Client: The target is a CRM domain-containing protein from Lachnospiraceae: MKSYIADSKMRARIRSAAQSIDPVLSIGKNALTPEFTHSVEEYMEKHEIMKINVLKNCDEDLRELGNTIAERSNTELVQIIGRKIVLYKPAKEEKNRAF

The starting antibody Fv, numbered sequentially along each chain, is: VH: QVQLVQSGAEVKKPGSSVKVSCKASGYTDDNLVANWVRQAPGQGLEYLGIIFLPLDRLNYNEKFKGRVTITADKSTSTAYMELSSLRSEDTAVYYCARPPENYDEDGAIFAVWGQGTMVTVSS VL: DVVMTQSPLSLPVTLGQPASISCRSSQSLSKEYVTALLYWFQQRPGQSPRRLIYQVSERDSGVPDRFSGSGSGTDFTLKISRVEAEDVGVYYCMQARHSPPTFGQGTKLEIK

Computed backbone of the complex, before any changes:
């Protein structure tokens, strides 16, 4: 799968923007399901960045979980901050891309 | 320390316009984001709109679309809200609000508020 | 628009006693995987609003632990375990799950 993030400067801009958004999805124990992946895909159709809150009852390694979510949803893992996962996917049309 | 400093109080005549500024300081990044909310005397809070440059977002509450214009100047870290065709019912304190500075665990929405700008519309 | 309805609108409380404020939304703010974006603000007399609680139950930095938030779906509650004189003011809930963000009408807390 191709990386959507061209360089470290672009990644830094995405990280900066992510500081100003709240998580819109939460994932708990045993909740990495096709239905959760669909929710990520659906949100990312209209947004380039999202945060996912990882609930305390989720025992998964957050890096592994983030990579798996990104792979299944065709998004890119930008960073993990505490118990938050940040994903990026560019808008389909280049004119609509913020990054 | 993150602060939002708004422009001073204004007295306006009906039919005119007002432009309120909101200058952010204490942020270490160049994100520019501002929400605008108003509060008529003795009343509750009413959302007007948002500008959020990193995600290329500019949204208005439909109630005010056509009368509210929200803009920003990234070089001065200042957001603006302009309300046109003023009426007496637009008399209110106007607030800007934005996310906190770069703290990972804090929630973003409406975390930091400006001091408010009183706009009085009277003849 | 999602209507946020607070109860009560006026809340006189004896110092040291608990207080509870209800907030009900006209549409659900949570469902499977969807984070409830429900917030509580305090506005002391003559001041700007101050956020107390974000995302239903998370206290902002500097907010005393006597404040707590709870709820899900359409029903949410702010509790103050022991009211102090500095708690006088108007309390607002707000939802940001559905566009536009909307506020409750406010609950005025007074010491009786």
């Amino acid at each position: 799968m191709k990386s959507y993030i061209a360089d470290s400067k672009m990644r830094a801009r995405i990280r900066s923007a992510a500081q100003s958004i709240d998580p819109v999805l939460s994932i708990g124990k045993n909740a990495l399901t096709p239905e959760f992946t669909h929710s990520v895909e659906e949100y990312m159709e209209k947004h380039e960045i999202m945060k996912i809150n990882v609930l305390k009852n989720c025992d998964e390694d957050l890096r592994e979980l983030g990579n798996t979510i990104a792979e299944r949803s065709n998004t890119e893992l930008v960073q993990i901050i505490g118990r938050k996962i940040v994903l990026y996917k560019p808008a389909k049309e280049e004119k609509n891309r913020a990054f | 320390q993150v602060q939002l400093v708004q422009s001073g109080a204004e007295v306006k005549k009906p039919g005119s316009s007002v432009k309120v500024s909101c200058k952010a300081s204490g942020y270490t990044d160049d994100n520019l984001v501002a929400n605008w909310v108003r509060q008529a005397p003795g009343q509750g809070l009413e959302y007007l709109g948002i500008i959020f440059l990193p995600l290329d977002r500019l949204n208005y509450n439909e109630k005010f679309k056509g009368r509210v214009t929200i803009t920003a100047d990234k070089s001065t870290s200042t957001a603006y809200m302009e309300l046109s065709s003023l009426r007496s019912e637009d008399t209110a304190v106007y607030y800007c609000a934005r996310p906190p500075e770069n703290y990972d665990e804090d929630g973003a929405i409406f975390a930091v508020w400006g001091q408010g700008t009183m706009v009085t519309v009277s003849s | 628009d999602v209507v946020m309805t607070q109860s009560p609108l006026s809340l006189p409380v004896t110092l040291g006693q608990p207080a509870s404020i209800s907030c009900r939304s006209s549409q659900s703010l949570s469902k499977e995987y969807v984070t409830a974006l429900l917030y509580w603000f305090q506005q002391r007399p003559g001041q700007s609003p101050r956020r107390l609680i974000y995302q239903v139950s998370e206290r902002d930095s500097g907010v005393p632990d006597r404040f707590s938030g709870s709820g899900s779906g359409t029903d949410f509650t702010l509790k103050i375990s022991r009211v102090e004189a500095e708690d006088v003011g108007v309390y607002y809930c707000m939802q940001a799950r559905h566009s536009p963000p909307t506020f409750g009408q406010g609950t005025k807390l007074e010491i009786k």

Consultant: Every structure and binding outcome here is predicted rather than measured.

Client: What happens with asparagine in place of light-chain Tyr33 and histidine in place of light-chain Tyr39?

Consultant: The variant scores far below the start, which remains the parent sequence, meaning the best so far. Tyr33 lies against target Glu35 and Phe36 and hydrogen-bonds to Ser26 and Thr33, while Tyr39 hydrogen-bonds to target Asp22. Shorter side chains may not reach as far, but the variant cannot be placed reliably, and neither replacement can be blamed alone.

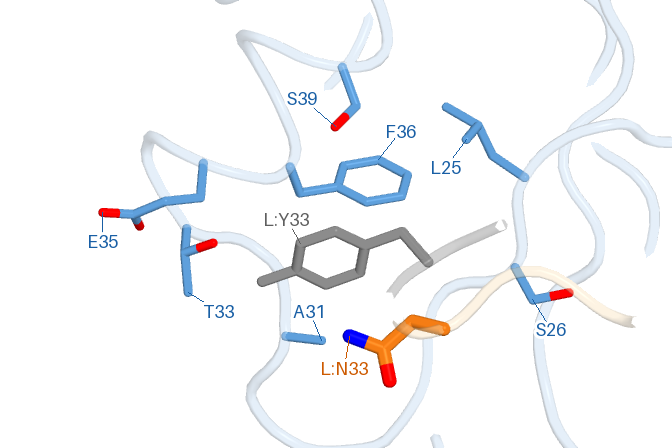
Asparagine in place of light-chain Tyr33, overlaid on the parent pose near target Glu35 and Phe36, with the old side chain gray, the new orange and target residues blue. The close-ups each come from a single predicted structure, whose polar contacts are dashed; the text counts only contacts that most of the models share.

Client: And tyrosine in place of heavy-chain Asn102, with lysine in place of light-chain Gln55?

Consultant: This pair is predicted to bind far more weakly. In the parent, Asn102 only grazes target Gln19, and Gln55 rests on target Pro23. Added bulk or charge could interfere, but with no dependable pose the cause stays open.

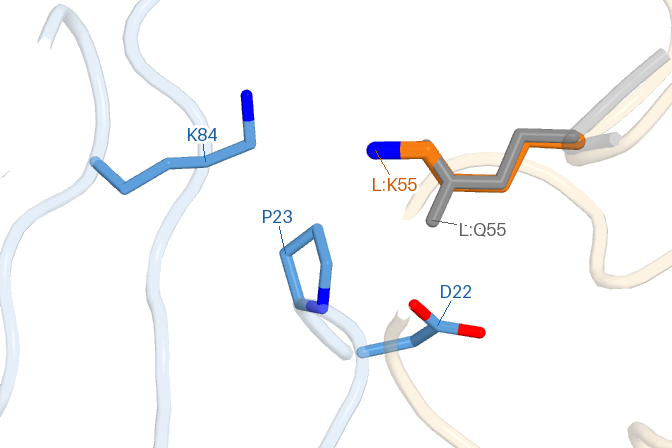
Lysine in place of light-chain Gln55, overlaid on the parent pose near target Asp22, Pro23 and Lys84.

Client: What about proline in place of heavy-chain Glu101?

Consultant: It scores above the start and becomes the parent sequence. The glutamate has no consistent target contact, and proline only brushes target Gln19, so contacts explain little. Proline may stiffen CDR-H3 in a useful shape, or losing the charge may help.

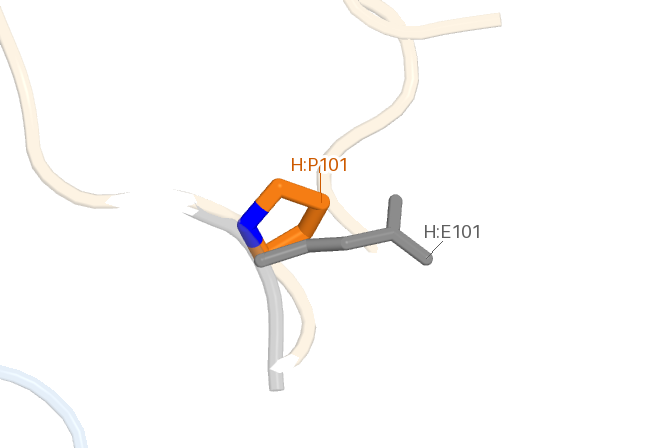
Proline in place of heavy-chain Glu101, with no target residue close enough to show.

Client: How does lysine in place of light-chain Tyr33 fare?

Consultant: The calculation strongly disfavors it and finds no clear binding position. A flexible, charged chain probably cannot reproduce the ring's packing against target Phe36, even with acidic Glu35 nearby.

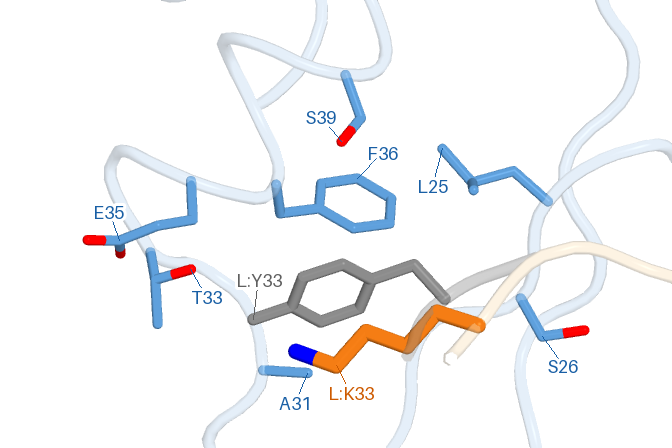
Lysine in place of light-chain Tyr33, near target Thr33, Glu35 and Phe36.

Client: And glycine in place of light-chain Val34?

Consultant: That is expected to be a much weaker binder, and its pose is uncertain. Valine only skims target Val24 and Leu25, but its CDR-L1 neighbors, Tyr33 and Thr35, pair their backbones with target Ser26 and Val24. Glycine may leave that stretch too floppy.

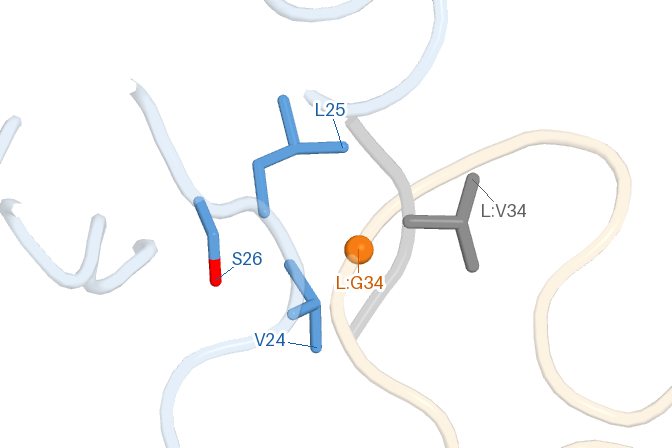
Glycine in place of light-chain Val34, overlaid on the parent pose beside target Val24, Leu25 and Ser26.

Client: Suppose the heavy chain has tyrosine in place of Pro99 and leucine in place of Asp104?

Consultant: The variant scores far below the parent sequence. Pro99 originally sits against target Ser20, and Asp104 against target Ile81; the new contacts cannot be assigned. Tyrosine might crowd the interface or reshape CDR-H3, though the two effects are not separated here.

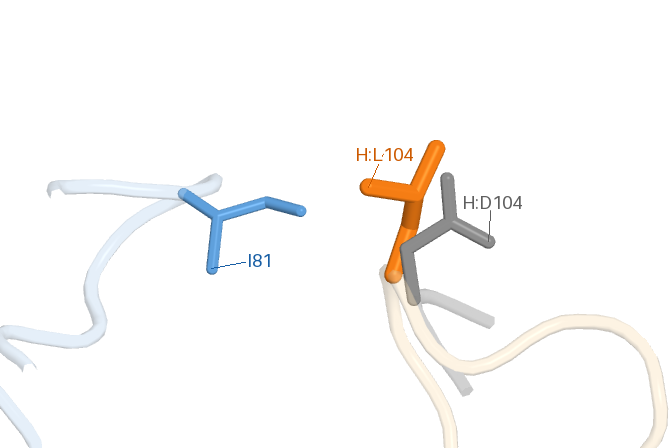
Leucine in place of heavy-chain Asp104, beside target Ile81.

Client: What about arginine in place of heavy-chain Ala108, with isoleucine in place of light-chain Tyr33?

Consultant: Much weaker binding is predicted, with no settled arrangement. Ala108 nestles against target Ser20 and Ile21 while its backbone hydrogen-bonds to Asp22. Arginine may be too large there, and isoleucine removes the light-chain ring, so either could be responsible.

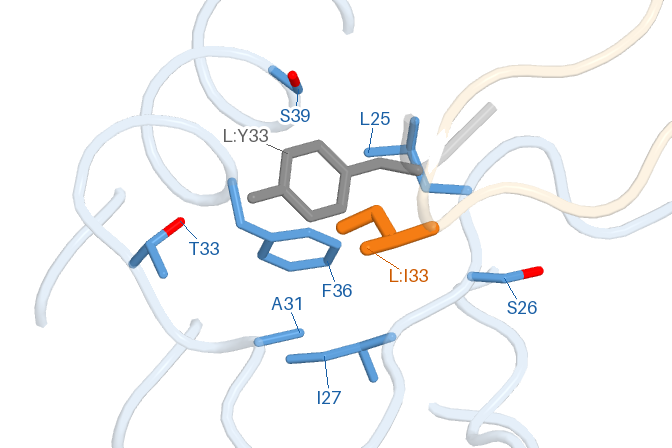
Isoleucine in place of light-chain Tyr33, overlaid on the parent pose near target Ser26, Thr33 and Phe36.

Client: And lysine in place of heavy-chain Ile109?

Consultant: It is heavily disfavored by the calculation. Isoleucine meets target Asp22 through packing and a backbone hydrogen bond. Lysine could in principle pair with that acid, but no trustworthy pose emerges, suggesting that isoleucine's shape matters more than an opposite charge.

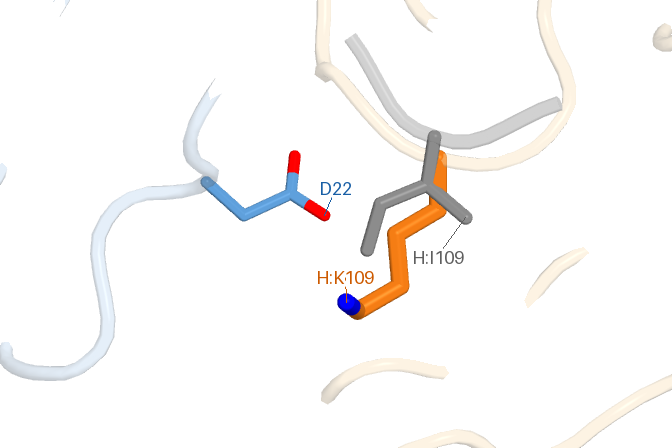
Lysine in place of heavy-chain Ile109, beside target Asp22.

Client: What does methionine in place of light-chain Tyr33 do?

Consultant: This variant is predicted to bind far more weakly, and its placement is unresolved. Methionine is hydrophobic but lacks the flat face that tyrosine presents to target Glu35 and Phe36, so hydrophobicity alone seems insufficient.

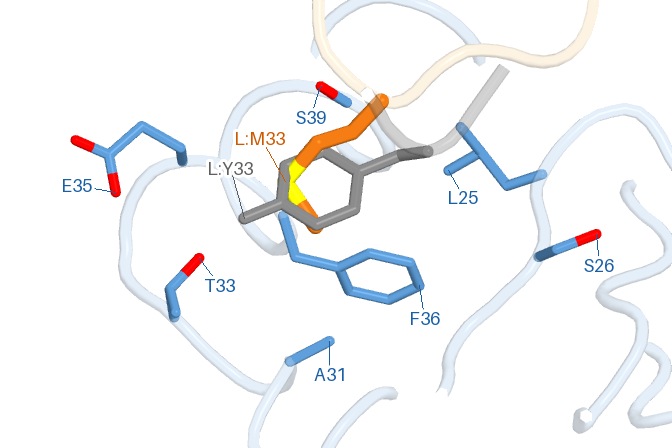
Methionine in place of light-chain Tyr33, near target Glu35 and Phe36.

Client: And methionine in place of heavy-chain Pro99?

Consultant: It scores far below the parent sequence, without a reliable pose. Both variants lacking this proline fare badly, which suggests that its compact fit against target Ser20, or its restraint of the loop, matters.

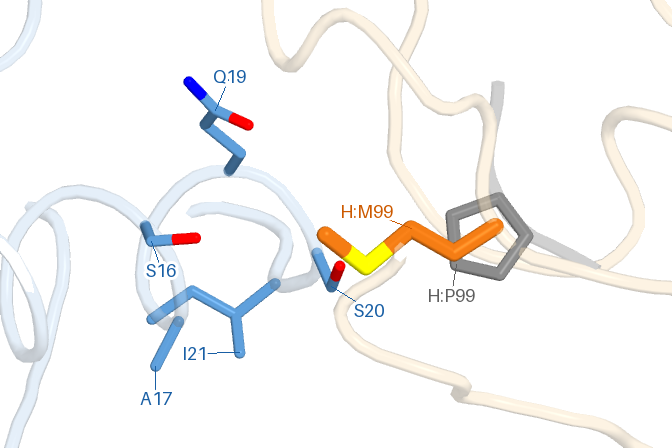
Methionine in place of heavy-chain Pro99, overlaid on the parent pose near target Gln19, Ser20 and Ile21.

Client: How about phenylalanine in place of light-chain Tyr33?

Consultant: It scores about level with the parent sequence, which keeps tyrosine. Phenylalanine preserves the backbone bond to target Ser26 and the packing against Glu35 and Phe36, losing only the hydrogen bond to Thr33. The ring appears important and the hydroxyl dispensable.

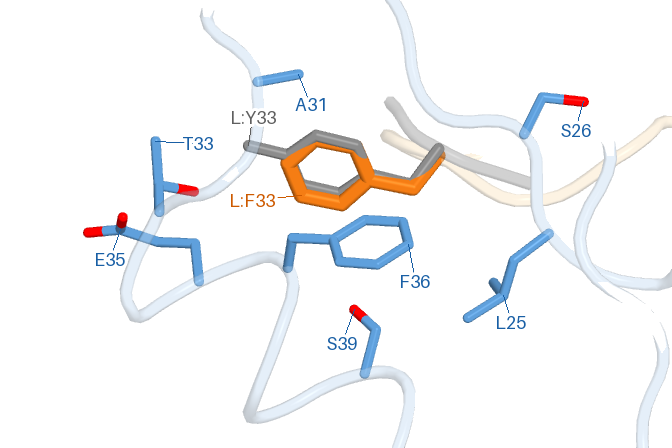
Phenylalanine in place of light-chain Tyr33, near target Ser26, Thr33, Glu35 and Phe36.

Client: What comes of asparagine in place of heavy-chain Val33?

Consultant: The variant is expected to be a weaker binder. Valine's glancing contact with target Ser20 becomes a hydrogen bond, and heavy-chain Phe52 and Leu55 gain contact with target Ala17. Those gains do not explain the decline; perhaps stripping water from the amide costs more than its bond repays.

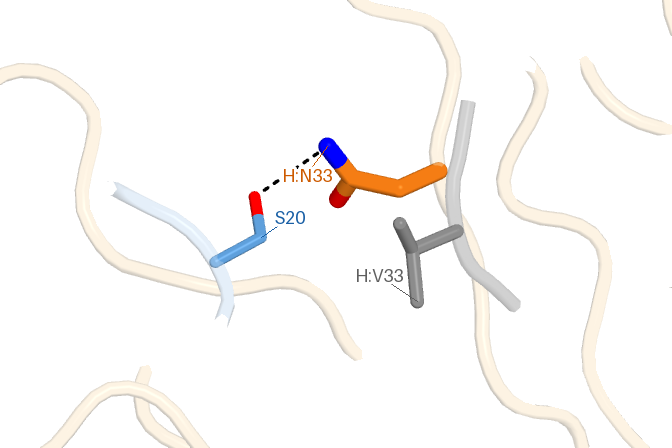
Asparagine in place of heavy-chain Val33, beside target Ser20.

Client: And serine in place of heavy-chain Asn31?

Consultant: Predicted binding is essentially unchanged, and asparagine stays. It packs against target Ser16 and hydrogen-bonds to it, whereas the shorter serine scarcely reaches target Ser16 and Ser20. Those bonds apparently bring little net benefit.

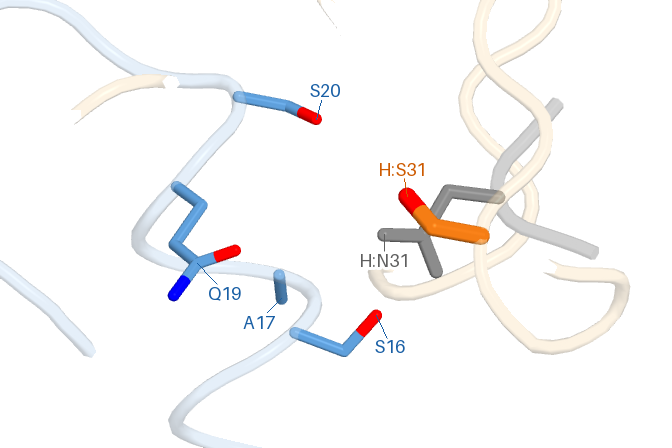
Serine in place of heavy-chain Asn31, near target Ser16 and Ser20.

Client: What about alanine in place of heavy-chain Gly107?

Consultant: The calculation disfavors it sharply and gives no convincing pose. Glycine hardly contacts target Asp22, so the cause may lie within CDR-H3, which could need glycine's backbone angles or lack room for a methyl group.

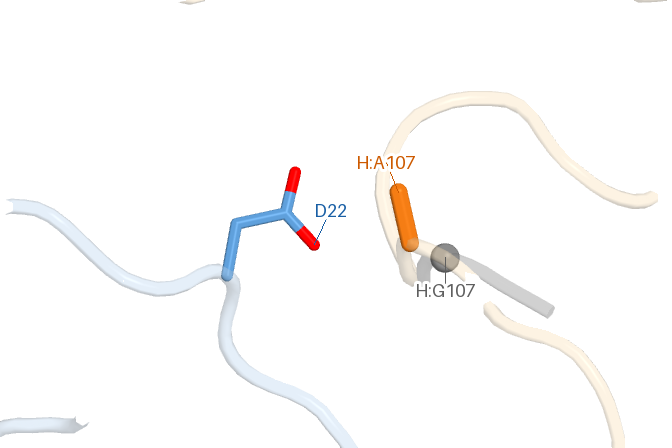
Alanine in place of heavy-chain Gly107, beside target Asp22.

Client: How do asparagine in place of heavy-chain Asp56 and methionine in place of light-chain Gln55 fare?

Consultant: The variant is predicted to bind more tightly, so both replacements join Pro101 in the parent sequence. Asn56 rests against target Ala98, where aspartate has no lasting contact. Met55 keeps the contact with target Pro23 and adds Asn53. A nonpolar chain plausibly suits the proline ring, and a neutral amide may be easier to pack than an acid, but neither replacement is isolated.

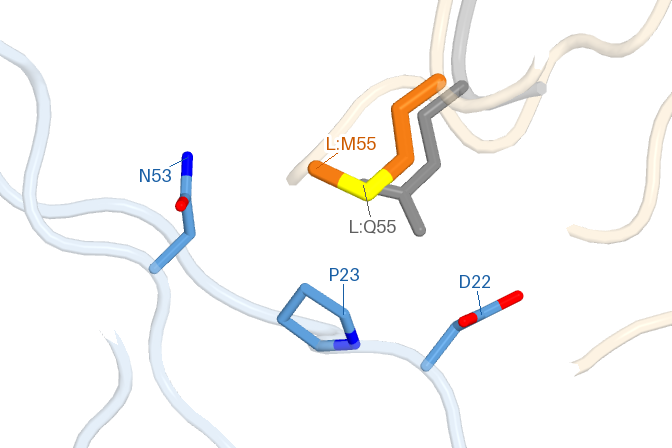
Methionine in place of light-chain Gln55, near target Asp22, Pro23 and Asn53.

Client: And asparagine in place of heavy-chain Tyr103?

Consultant: It scores about the same and is not carried forward. Packing against target Gln19 fades to a light touch, while heavy-chain Asp104 gains contact with target Ile81, possibly offsetting the loss.

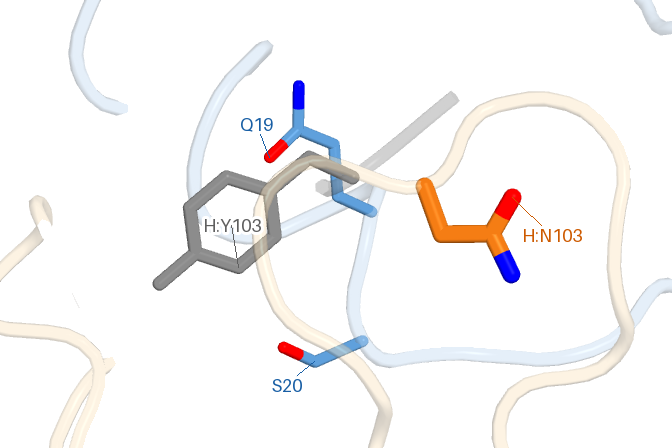
Asparagine in place of heavy-chain Tyr103, near target Gln19 and Ser20.

Client: What happens with isoleucine in place of heavy-chain Pro54?

Consultant: It is favored by the calculation and enters the parent sequence. Isoleucine retains proline's contact with target Ala17 and also reaches Phe99, probably covering that hydrophobic patch better. Heavy-chain Phe52 also gains contact with Ala17, and heavy-chain Asn31 shifts a hydrogen bond from target Ser16 to Ser20.

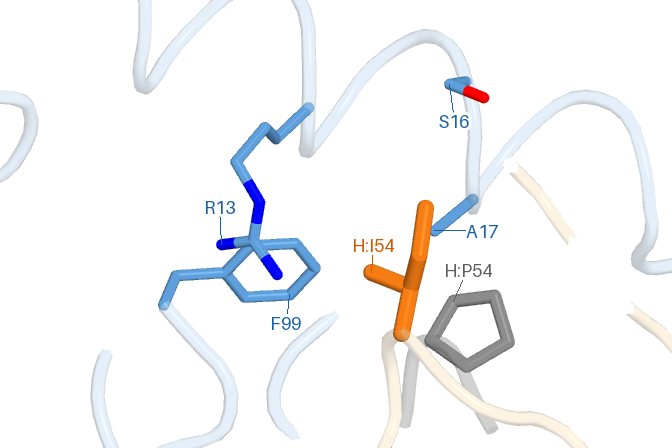
Isoleucine in place of heavy-chain Pro54, near target Ala17 and Phe99.

Client: On this parent sequence, what about phenylalanine in place of light-chain Tyr33?

Consultant: Again the calculation has no real preference, so tyrosine remains. Both rings lie against target Glu35 and Phe36, both backbones bond to target Ser26, and here even tyrosine lacks the bond to Thr33.

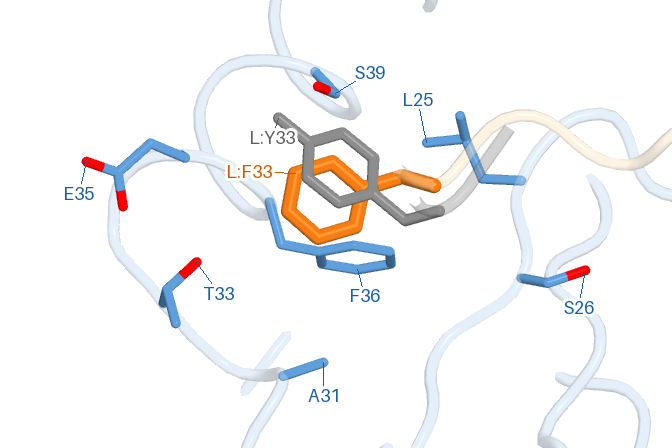
Phenylalanine in place of light-chain Tyr33, beside target Ser26, Glu35 and Phe36.

Client: Which design ranks highest overall?

Consultant: The one with heavy-chain Ile54, Asn56 and Pro101 and light-chain Met55. It scores far above the start, with a confidently predicted interface. There, the Pro101 backbone hydrogen-bonds to target Gln19, while Asn56 no longer shows steady contact with target Ala98.

Its sequence is: VH: QVQLVQSGAEVKKPGSSVKVSCKASGYTDDNLVANWVRQAPGQGLEYLGIIFLILNRLNYNEKFKGRVTITADKSTSTAYMELSSLRSEDTAVYYCARPPPNYDEDGAIFAVWGQGTMVTVSS VL: DVVMTQSPLSLPVTLGQPASISCRSSQSLSKEYVTALLYWFQQRPGQSPRRLIYMVSERDSGVPDRFSGSGSGTDFTLKISRVEAEDVGVYYCMQARHSPPTFGQGTKLEIK

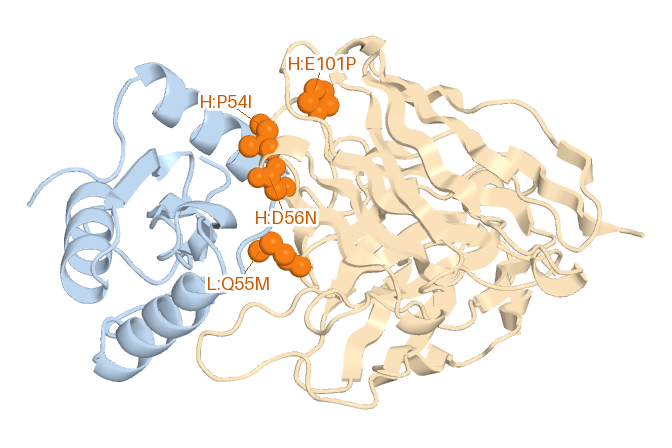
The whole complex, with the target pale blue, the binder pale orange and side chains differing from the start as orange spheres.

Client: So what does this target want from a binder?

Consultant: The predictions favor a close fit around target residues 19 to 26. On the light chain, that means an aromatic ring at 33 against target Glu35 and Phe36, Val34 beside it, and hydrogen bonds from Thr35 to target Val24 and Ser26 and from Tyr39 to target Asp22. On the heavy chain, it means prolines at 99 and 101, glycine at 107, isoleucine at 109 and probably a small residue at 108.

They also favor hydrophobic heavy-chain residues at 52, 54 and 55 over target Ala17, Ile21, Ile49 and Phe99. Light-chain Met55 and heavy-chain Asn56 are supported only as a pair, while heavy-chain 31 and 103 show some tolerance. The calculations argue against losing the light-chain ring at 33, putting glycine next to it at 34, enlarging heavy-chain 99 or 107, and trading nonpolar heavy-chain 33 or 109 for a tempting hydrogen bond or salt bridge.